Antibody variants against a Paenibacillus dehydrogenase

A tryptophan on a helix, beside a pair of short strands joined by a turn, marks the site that this antibody Fv faces on a Paenibacillus dehydrogenase. Every structure and effect here comes from comparing computer predictions, and none is measured.

Target sequence: MPRISYEEAKAKYQLWNEAEDAIATGKAYSIAGRSLTRADMDTVLMMKRKYGRIVDAYENGGRRRSRTSGFYPVDR

Starting design: VH: QVQLVQSGAEVKKPGASVKVSCKASGYKFYLVDLHWVRQAPGQGLEWMGEINPPIDEIKYHQNFKDRVTMTRDTSISTAYMELSRLRSDDTAVYYCARGKGGTGYDKAFHYWGQGTTVTVSS VL: DIVMSQSPSSLSASVGDRVTITCKSSQSLYDSGYNKNNLAWYQQKPGKSPKLLIYWASSLESGVPDRFSGSGSGTDFTLTISSLQPEDFATYYCQQSDSGYTFGQGTKLEIK

Numbering runs sequentially along each chain. Binder residues are labelled heavy-chain or light-chain, and all others are the target's. At the start, CDR-H2 meets target W16, I31, A32 and R34, while CDR-H3 and CDR-L1 lie along the strand around Y29 and S30. Each mutant is compared with the parent, the best design so far.

Q: How does light-chain G33I look for binding?

A: Unremarkable, with predicted binding about unchanged. In CDR-L1, glycine only grazes target A28, whereas isoleucine rests against A28 and T37. Heavy-chain hydrogen bonds to target E18 and S35 disappear, perhaps cancelling the gain. The parent stays.

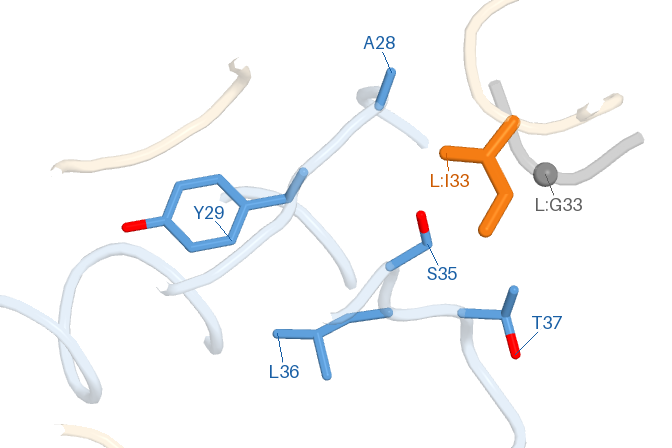
Light-chain G33I near target A28 and T37, with the old side chain gray, the new one orange and target residues blue. The close-ups each come from a single predicted structure, whose polar contacts are dashed; the text counts only contacts that most of the models share.

Q: Does light-chain G33N make this a weaker binder?

A: Not weaker, just about equivalent in the prediction. Asparagine only brushes target A28 and T37, while CDR-H3 rearranges its bonding to S30 and loses its bond to E18. The change is dropped.

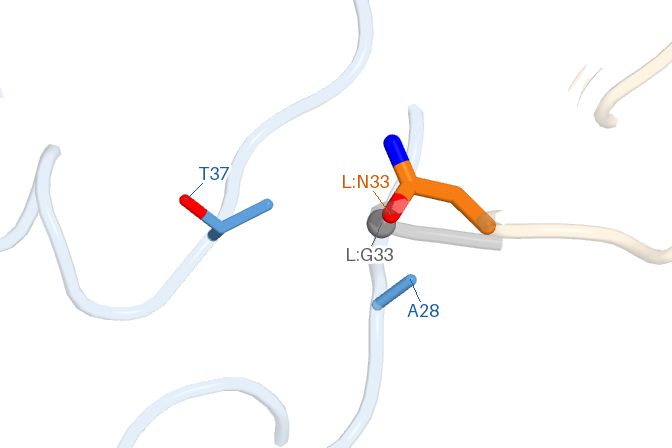
Light-chain G33N near target A28 and T37.

Q: How does heavy-chain P54L alter recognition of the target?

A: Predicted recognition worsens greatly. This CDR-H2 proline lies against target A32, and its backbone hydrogen-bonds to W16. The mutant cannot be placed reliably, but proline's rigid ring plausibly shapes the loop for those contacts. Proline stays.

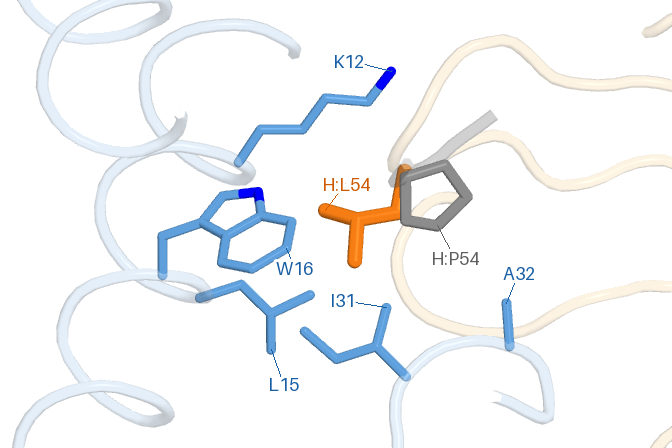
Heavy-chain P54L near target W16, I31 and A32.

Q: How do heavy-chain D33S and G102V look for binding?

A: Poor; predicted binding deteriorates. In the parent, the CDR-H1 aspartate touches target A32 and the CDR-H3 glycine bonds to its backbone. The mutant's pose is uncertain, and neither change can be blamed alone. Both are dropped.

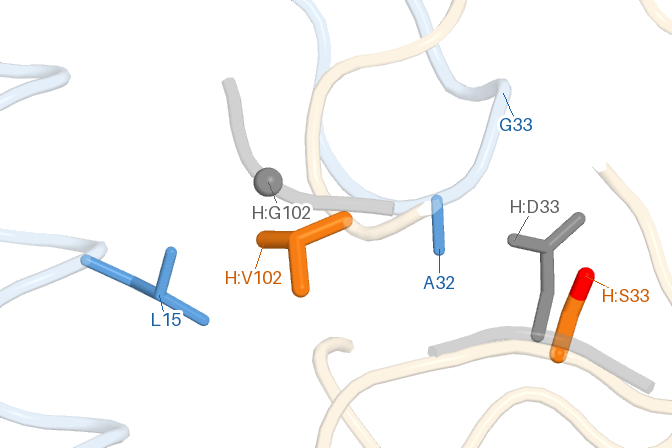
Heavy-chain D33S and G102V near target L15, A32 and G33.

Q: Might heavy-chain N52L make this a weaker binder?

A: Yes, it is predicted to be weaker. The CDR-H2 asparagine hydrogen-bonds to the backbone of target A32. Leucine's side chain cannot, a likely cause, though no dependable structure confirms it. Asparagine stays.

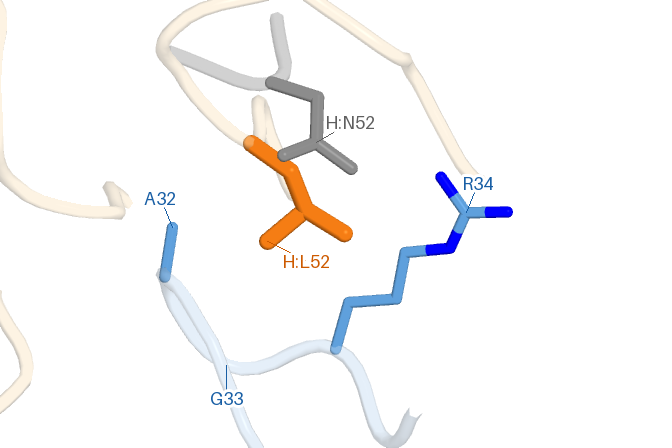
Heavy-chain N52L near target A32, G33 and R34.

Q: How does heavy-chain E57Y alter recognition?

A: Modelled recognition worsens. The CDR-H2 glutamate forms a salt bridge with target R34. Where tyrosine would sit is unclear, but it lacks the charge for that pairing, which probably explains the loss. Glutamate stays.

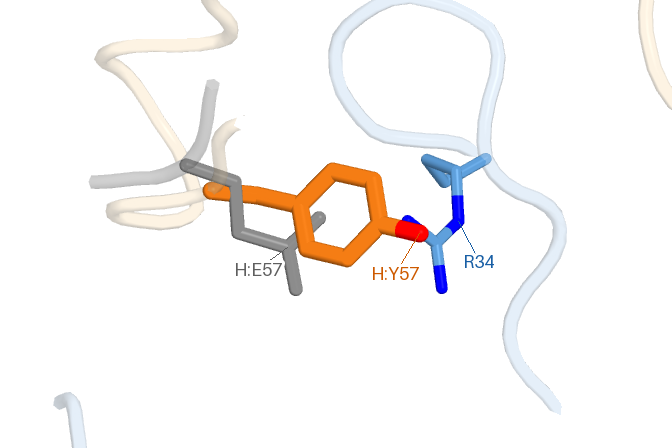
Heavy-chain E57Y near target R34.

Q: How do heavy-chain Y30F and K107Y look for binding?

A: Poor; computed binding deteriorates. The parent's CDR-H1 tyrosine leans on target E8, and its CDR-H3 lysine touches target G33 and hydrogen-bonds to S35. The mutant gives up a hydroxyl at the first position and a charge at the second. Its placement is unresolved, either change could be responsible, and neither is kept.

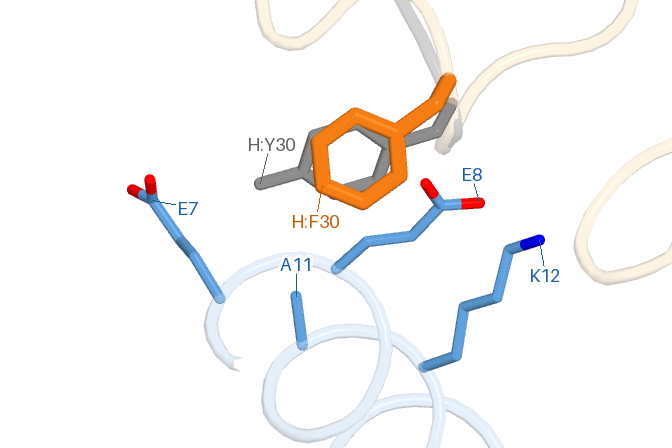
Heavy-chain Y30F, laid onto the parent's pose, near target E7, E8, A11 and K12.

Q: Do heavy-chain T103R and light-chain Y34N weaken the binder?

A: No, the prediction is about equivalent. The threonine contacts target L15, Y29 and I31 and hydrogen-bonds to E18 and Y29; arginine stays against Y29 and forms a salt bridge with E18. The light-chain asparagine gives up tyrosine's contacts along A28 to S30 and merely skims S35, and CDR-H3 loses bonds to S30 and S35. The salt bridge may offset these losses. The parent stays.

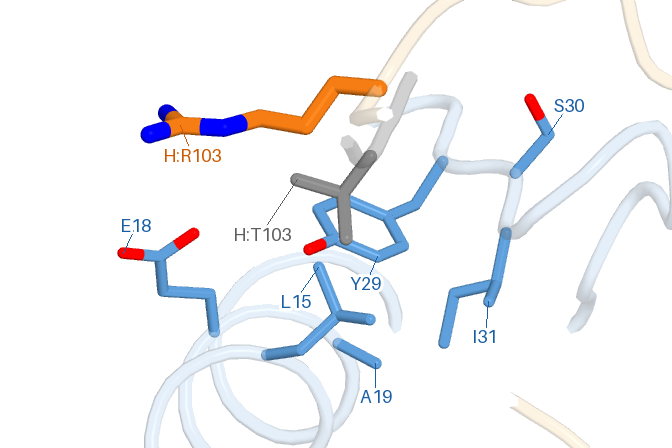
Heavy-chain T103R near target L15, E18 and Y29.

Q: How does heavy-chain I55F alter recognition?

A: Predicted recognition improves greatly. The CDR-H2 isoleucine sits against target W16, I31 and R34, and phenylalanine keeps these while reaching L36. The larger, flat ring probably fills this mostly hydrophobic patch better. The gain comes although CDR-H3 loses hydrogen bonds to E18, S30 and A32, and heavy-chain K59 now lies near the similarly charged R34. This mutant becomes the parent.

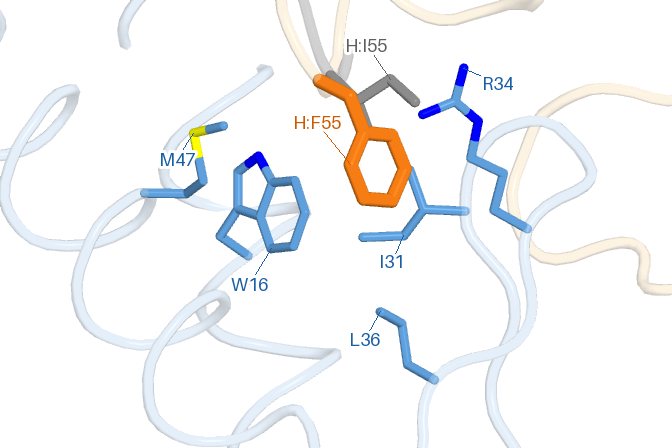
Heavy-chain I55F near target W16, I31, R34 and L36.

Q: How does heavy-chain G102E look for binding?

A: Promising: predicted binding improves. In this parent the glycine hardly meets target S30, while glutamate restores the backbone-to-backbone hydrogen bond with A32. No salt bridge appears, so the benefit may come from a less flexible loop. The change is carried forward.

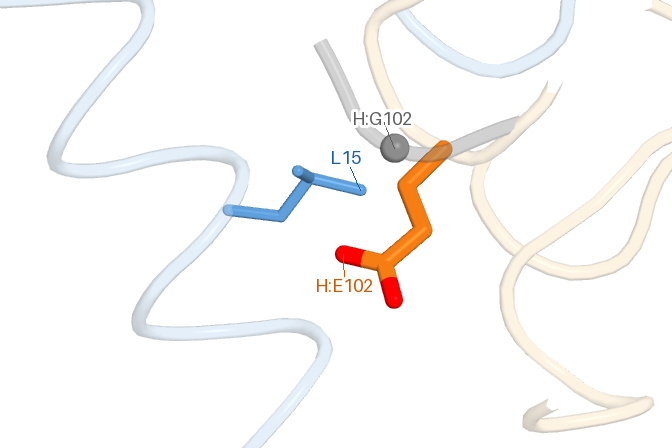
Heavy-chain G102E near target L15.

Q: Does heavy-chain F55L make this a weaker binder?

A: Yes, far weaker in the prediction. Leucine still touches target W16 and R34 but lets go of I31 and L36. Other contacts lapse too, including the bond from heavy-chain E102 to A32. Hydrophobicity alone seems insufficient without the ring's reach. Phenylalanine stays.

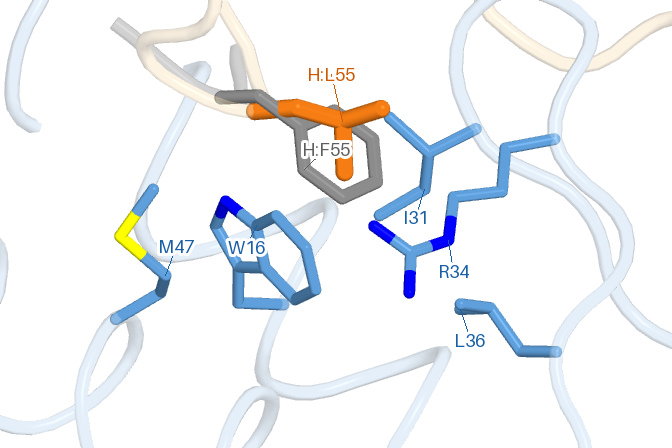
Heavy-chain F55L near target W16, I31, R34 and L36.

Q: How does heavy-chain F55W alter recognition?

A: Computed recognition is essentially unchanged. Tryptophan covers target W16, I31, R34 and L36, as phenylalanine does, and adds a hydrogen bond to the I31 backbone without clear benefit. Either aromatic appears to fill the patch. The parent stays.

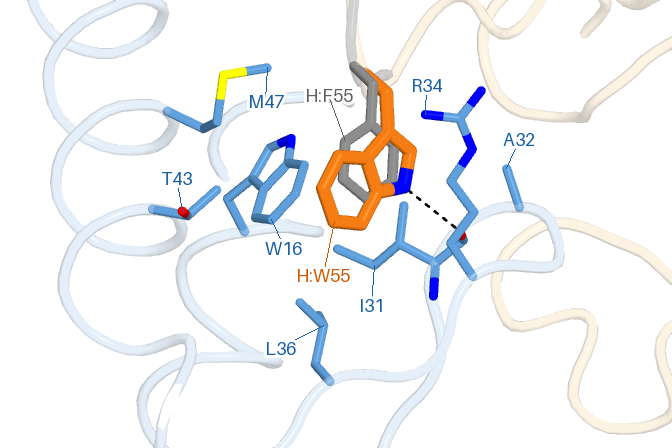
Heavy-chain F55W near target W16, I31, R34 and L36.

Q: How do heavy-chain P53Q and E102V look for binding?

A: Poor; modelled binding deteriorates. In CDR-H2, glutamine keeps proline's backbone bond to target K12. Valine loses the bond to A32 and makes only glancing contacts, and heavy-chain T103 leaves target Y29, though heavy-chain T74 gains a bond to E8. This casts suspicion on valine, but removing proline's rigidity could also matter. Both changes are dropped.

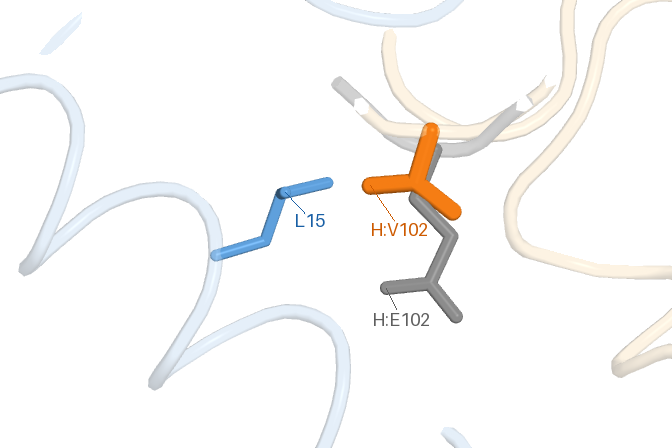
Heavy-chain E102V near target L15.

Q: Might heavy-chain K59E make this a weaker binder?

A: Yes, it is predicted to be far weaker. The CDR-H2 lysine sits near the positive target R34, so reversing its charge looks helpful, yet the mutant yields no trustworthy pose. The contacts do not explain this. Possibly another acid near heavy-chain E57 unsettles the loop. Lysine stays.

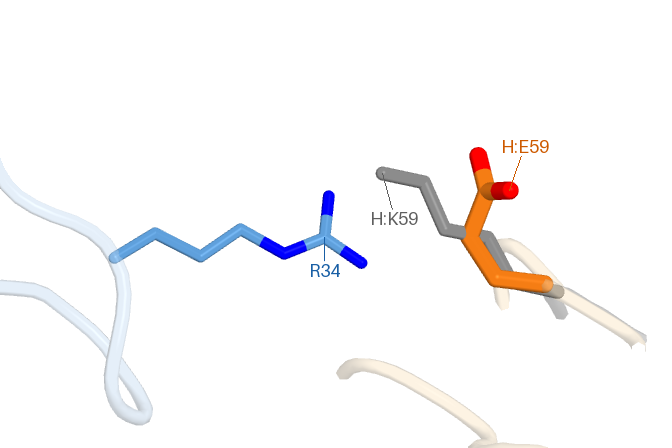
Heavy-chain K59E, laid onto the parent's pose, near target R34.

Q: How does heavy-chain N52W alter recognition?

A: Predicted recognition worsens greatly. In this parent, asparagine bonds to the target A32 backbone and rests against R34. The mutant's arrangement is uncertain, but together with the leucine result it suggests a snug position suited to a small polar side chain. The change is dropped.

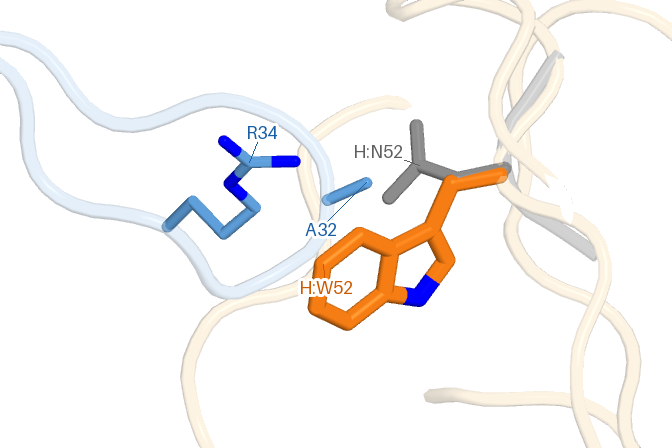
Heavy-chain N52W near target A32 and R34.

Q: How does light-chain Y34P look for binding?

A: Unremarkable, with computed binding about the same. Tyrosine touches target A28 and hydrogen-bonds to the backbone of Y29 and S30, whereas proline just grazes S35. Heavy-chain Y105 picks up contacts with A28 and Y29, which may compensate. The parent stays.

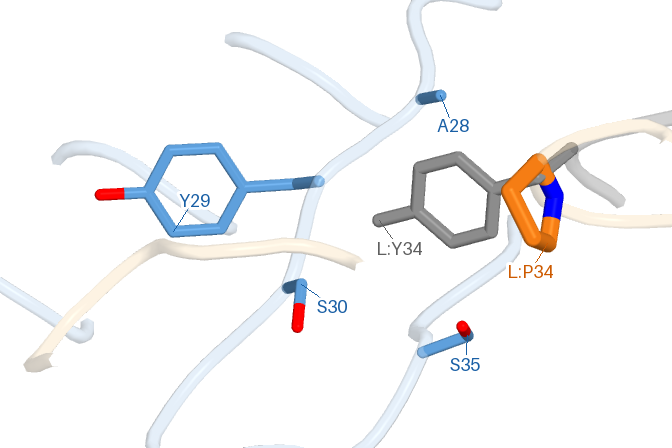
Light-chain Y34P near target A28, Y29, S30 and S35.

Q: Do heavy-chain Y105P and light-chain G33I weaken the binder?

A: Not weaker; predicted to be stronger, in fact. The CDR-H3 proline, like the tyrosine before it, scarcely meets target S30, while isoleucine trades glycine's faint touch on A28 for packing against T37. Proline may stiffen the loop. Isoleucine alone makes little difference in the starting design, but neither change is isolated in this parent, so the credit goes to the pair. Both are carried forward.

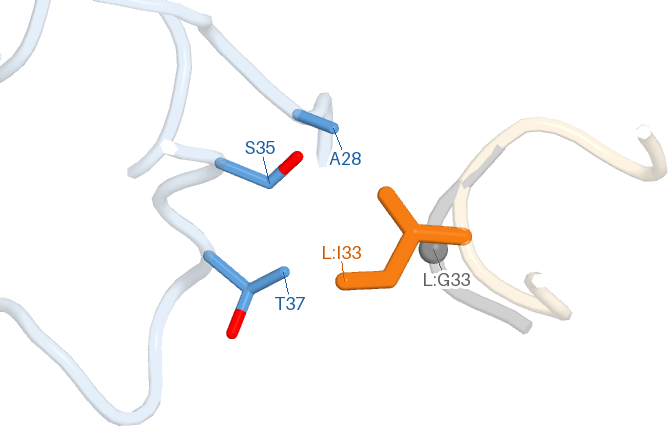
Light-chain G33I near target A28, S35 and T37.

Q: How do heavy-chain F55I and K59Q alter recognition?

A: Modelled recognition worsens greatly. The mutant removes the ring lying against target W16, I31, R34 and L36, along with the positive charge near R34, and cannot be positioned with confidence. The earlier comparison of isoleucine and phenylalanine suggests that the lost ring matters, but glutamine's share is unknown. The parent stays.

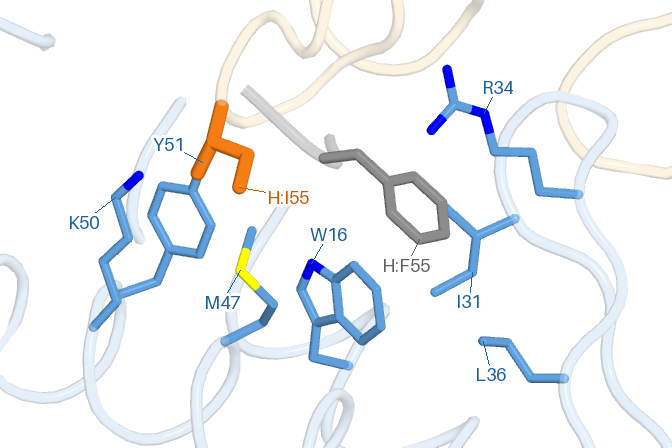
Heavy-chain F55I, laid onto the parent's pose, near target W16, I31, R34 and L36.

The best design overall carries heavy-chain I55F, G102E and Y105P with light-chain G33I. It is predicted to bind far better than the start, and its interface is modelled with confidence.

Final design: VH: QVQLVQSGAEVKKPGASVKVSCKASGYKFYLVDLHWVRQAPGQGLEWMGEINPPFDEIKYHQNFKDRVTMTRDTSISTAYMELSRLRSDDTAVYYCARGKGETGPDKAFHYWGQGTTVTVSS VL: DIVMSQSPSSLSASVGDRVTITCKSSQSLYDSIYNKNNLAWYQQKPGKSPKLLIYWASSLESGVPDRFSGSGSGTDFTLTISSLQPEDFATYYCQQSDSGYTFGQGTKLEIK

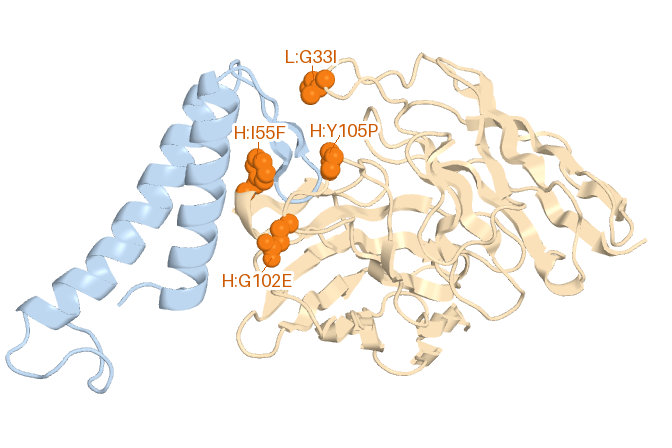
The whole final complex, with the target pale blue, the binder pale orange and side chains that differ from the start as orange spheres.

The predictions favor a binder anchored by CDR-H2, with an aromatic ring at heavy-chain 55 spanning target W16, I31, R34 and L36. Around it they favor a small polar asparagine at heavy-chain 52 for the A32 backbone, a rigid proline at heavy-chain 54, an acid at heavy-chain 57 for R34, and the existing lysine at heavy-chain 59. Further gains come from glutamate at heavy-chain 102, whose backbone bonds to A32, and from heavy-chain P105 together with light-chain I33. Light-chain positions 33 and 34 otherwise appear tolerant. The changes to avoid, on these predictions, are aliphatic side chains at heavy-chain 55, larger hydrophobic ones at heavy-chain 52 or 54, loss of the charge at heavy-chain 57 and its reversal at heavy-chain 59.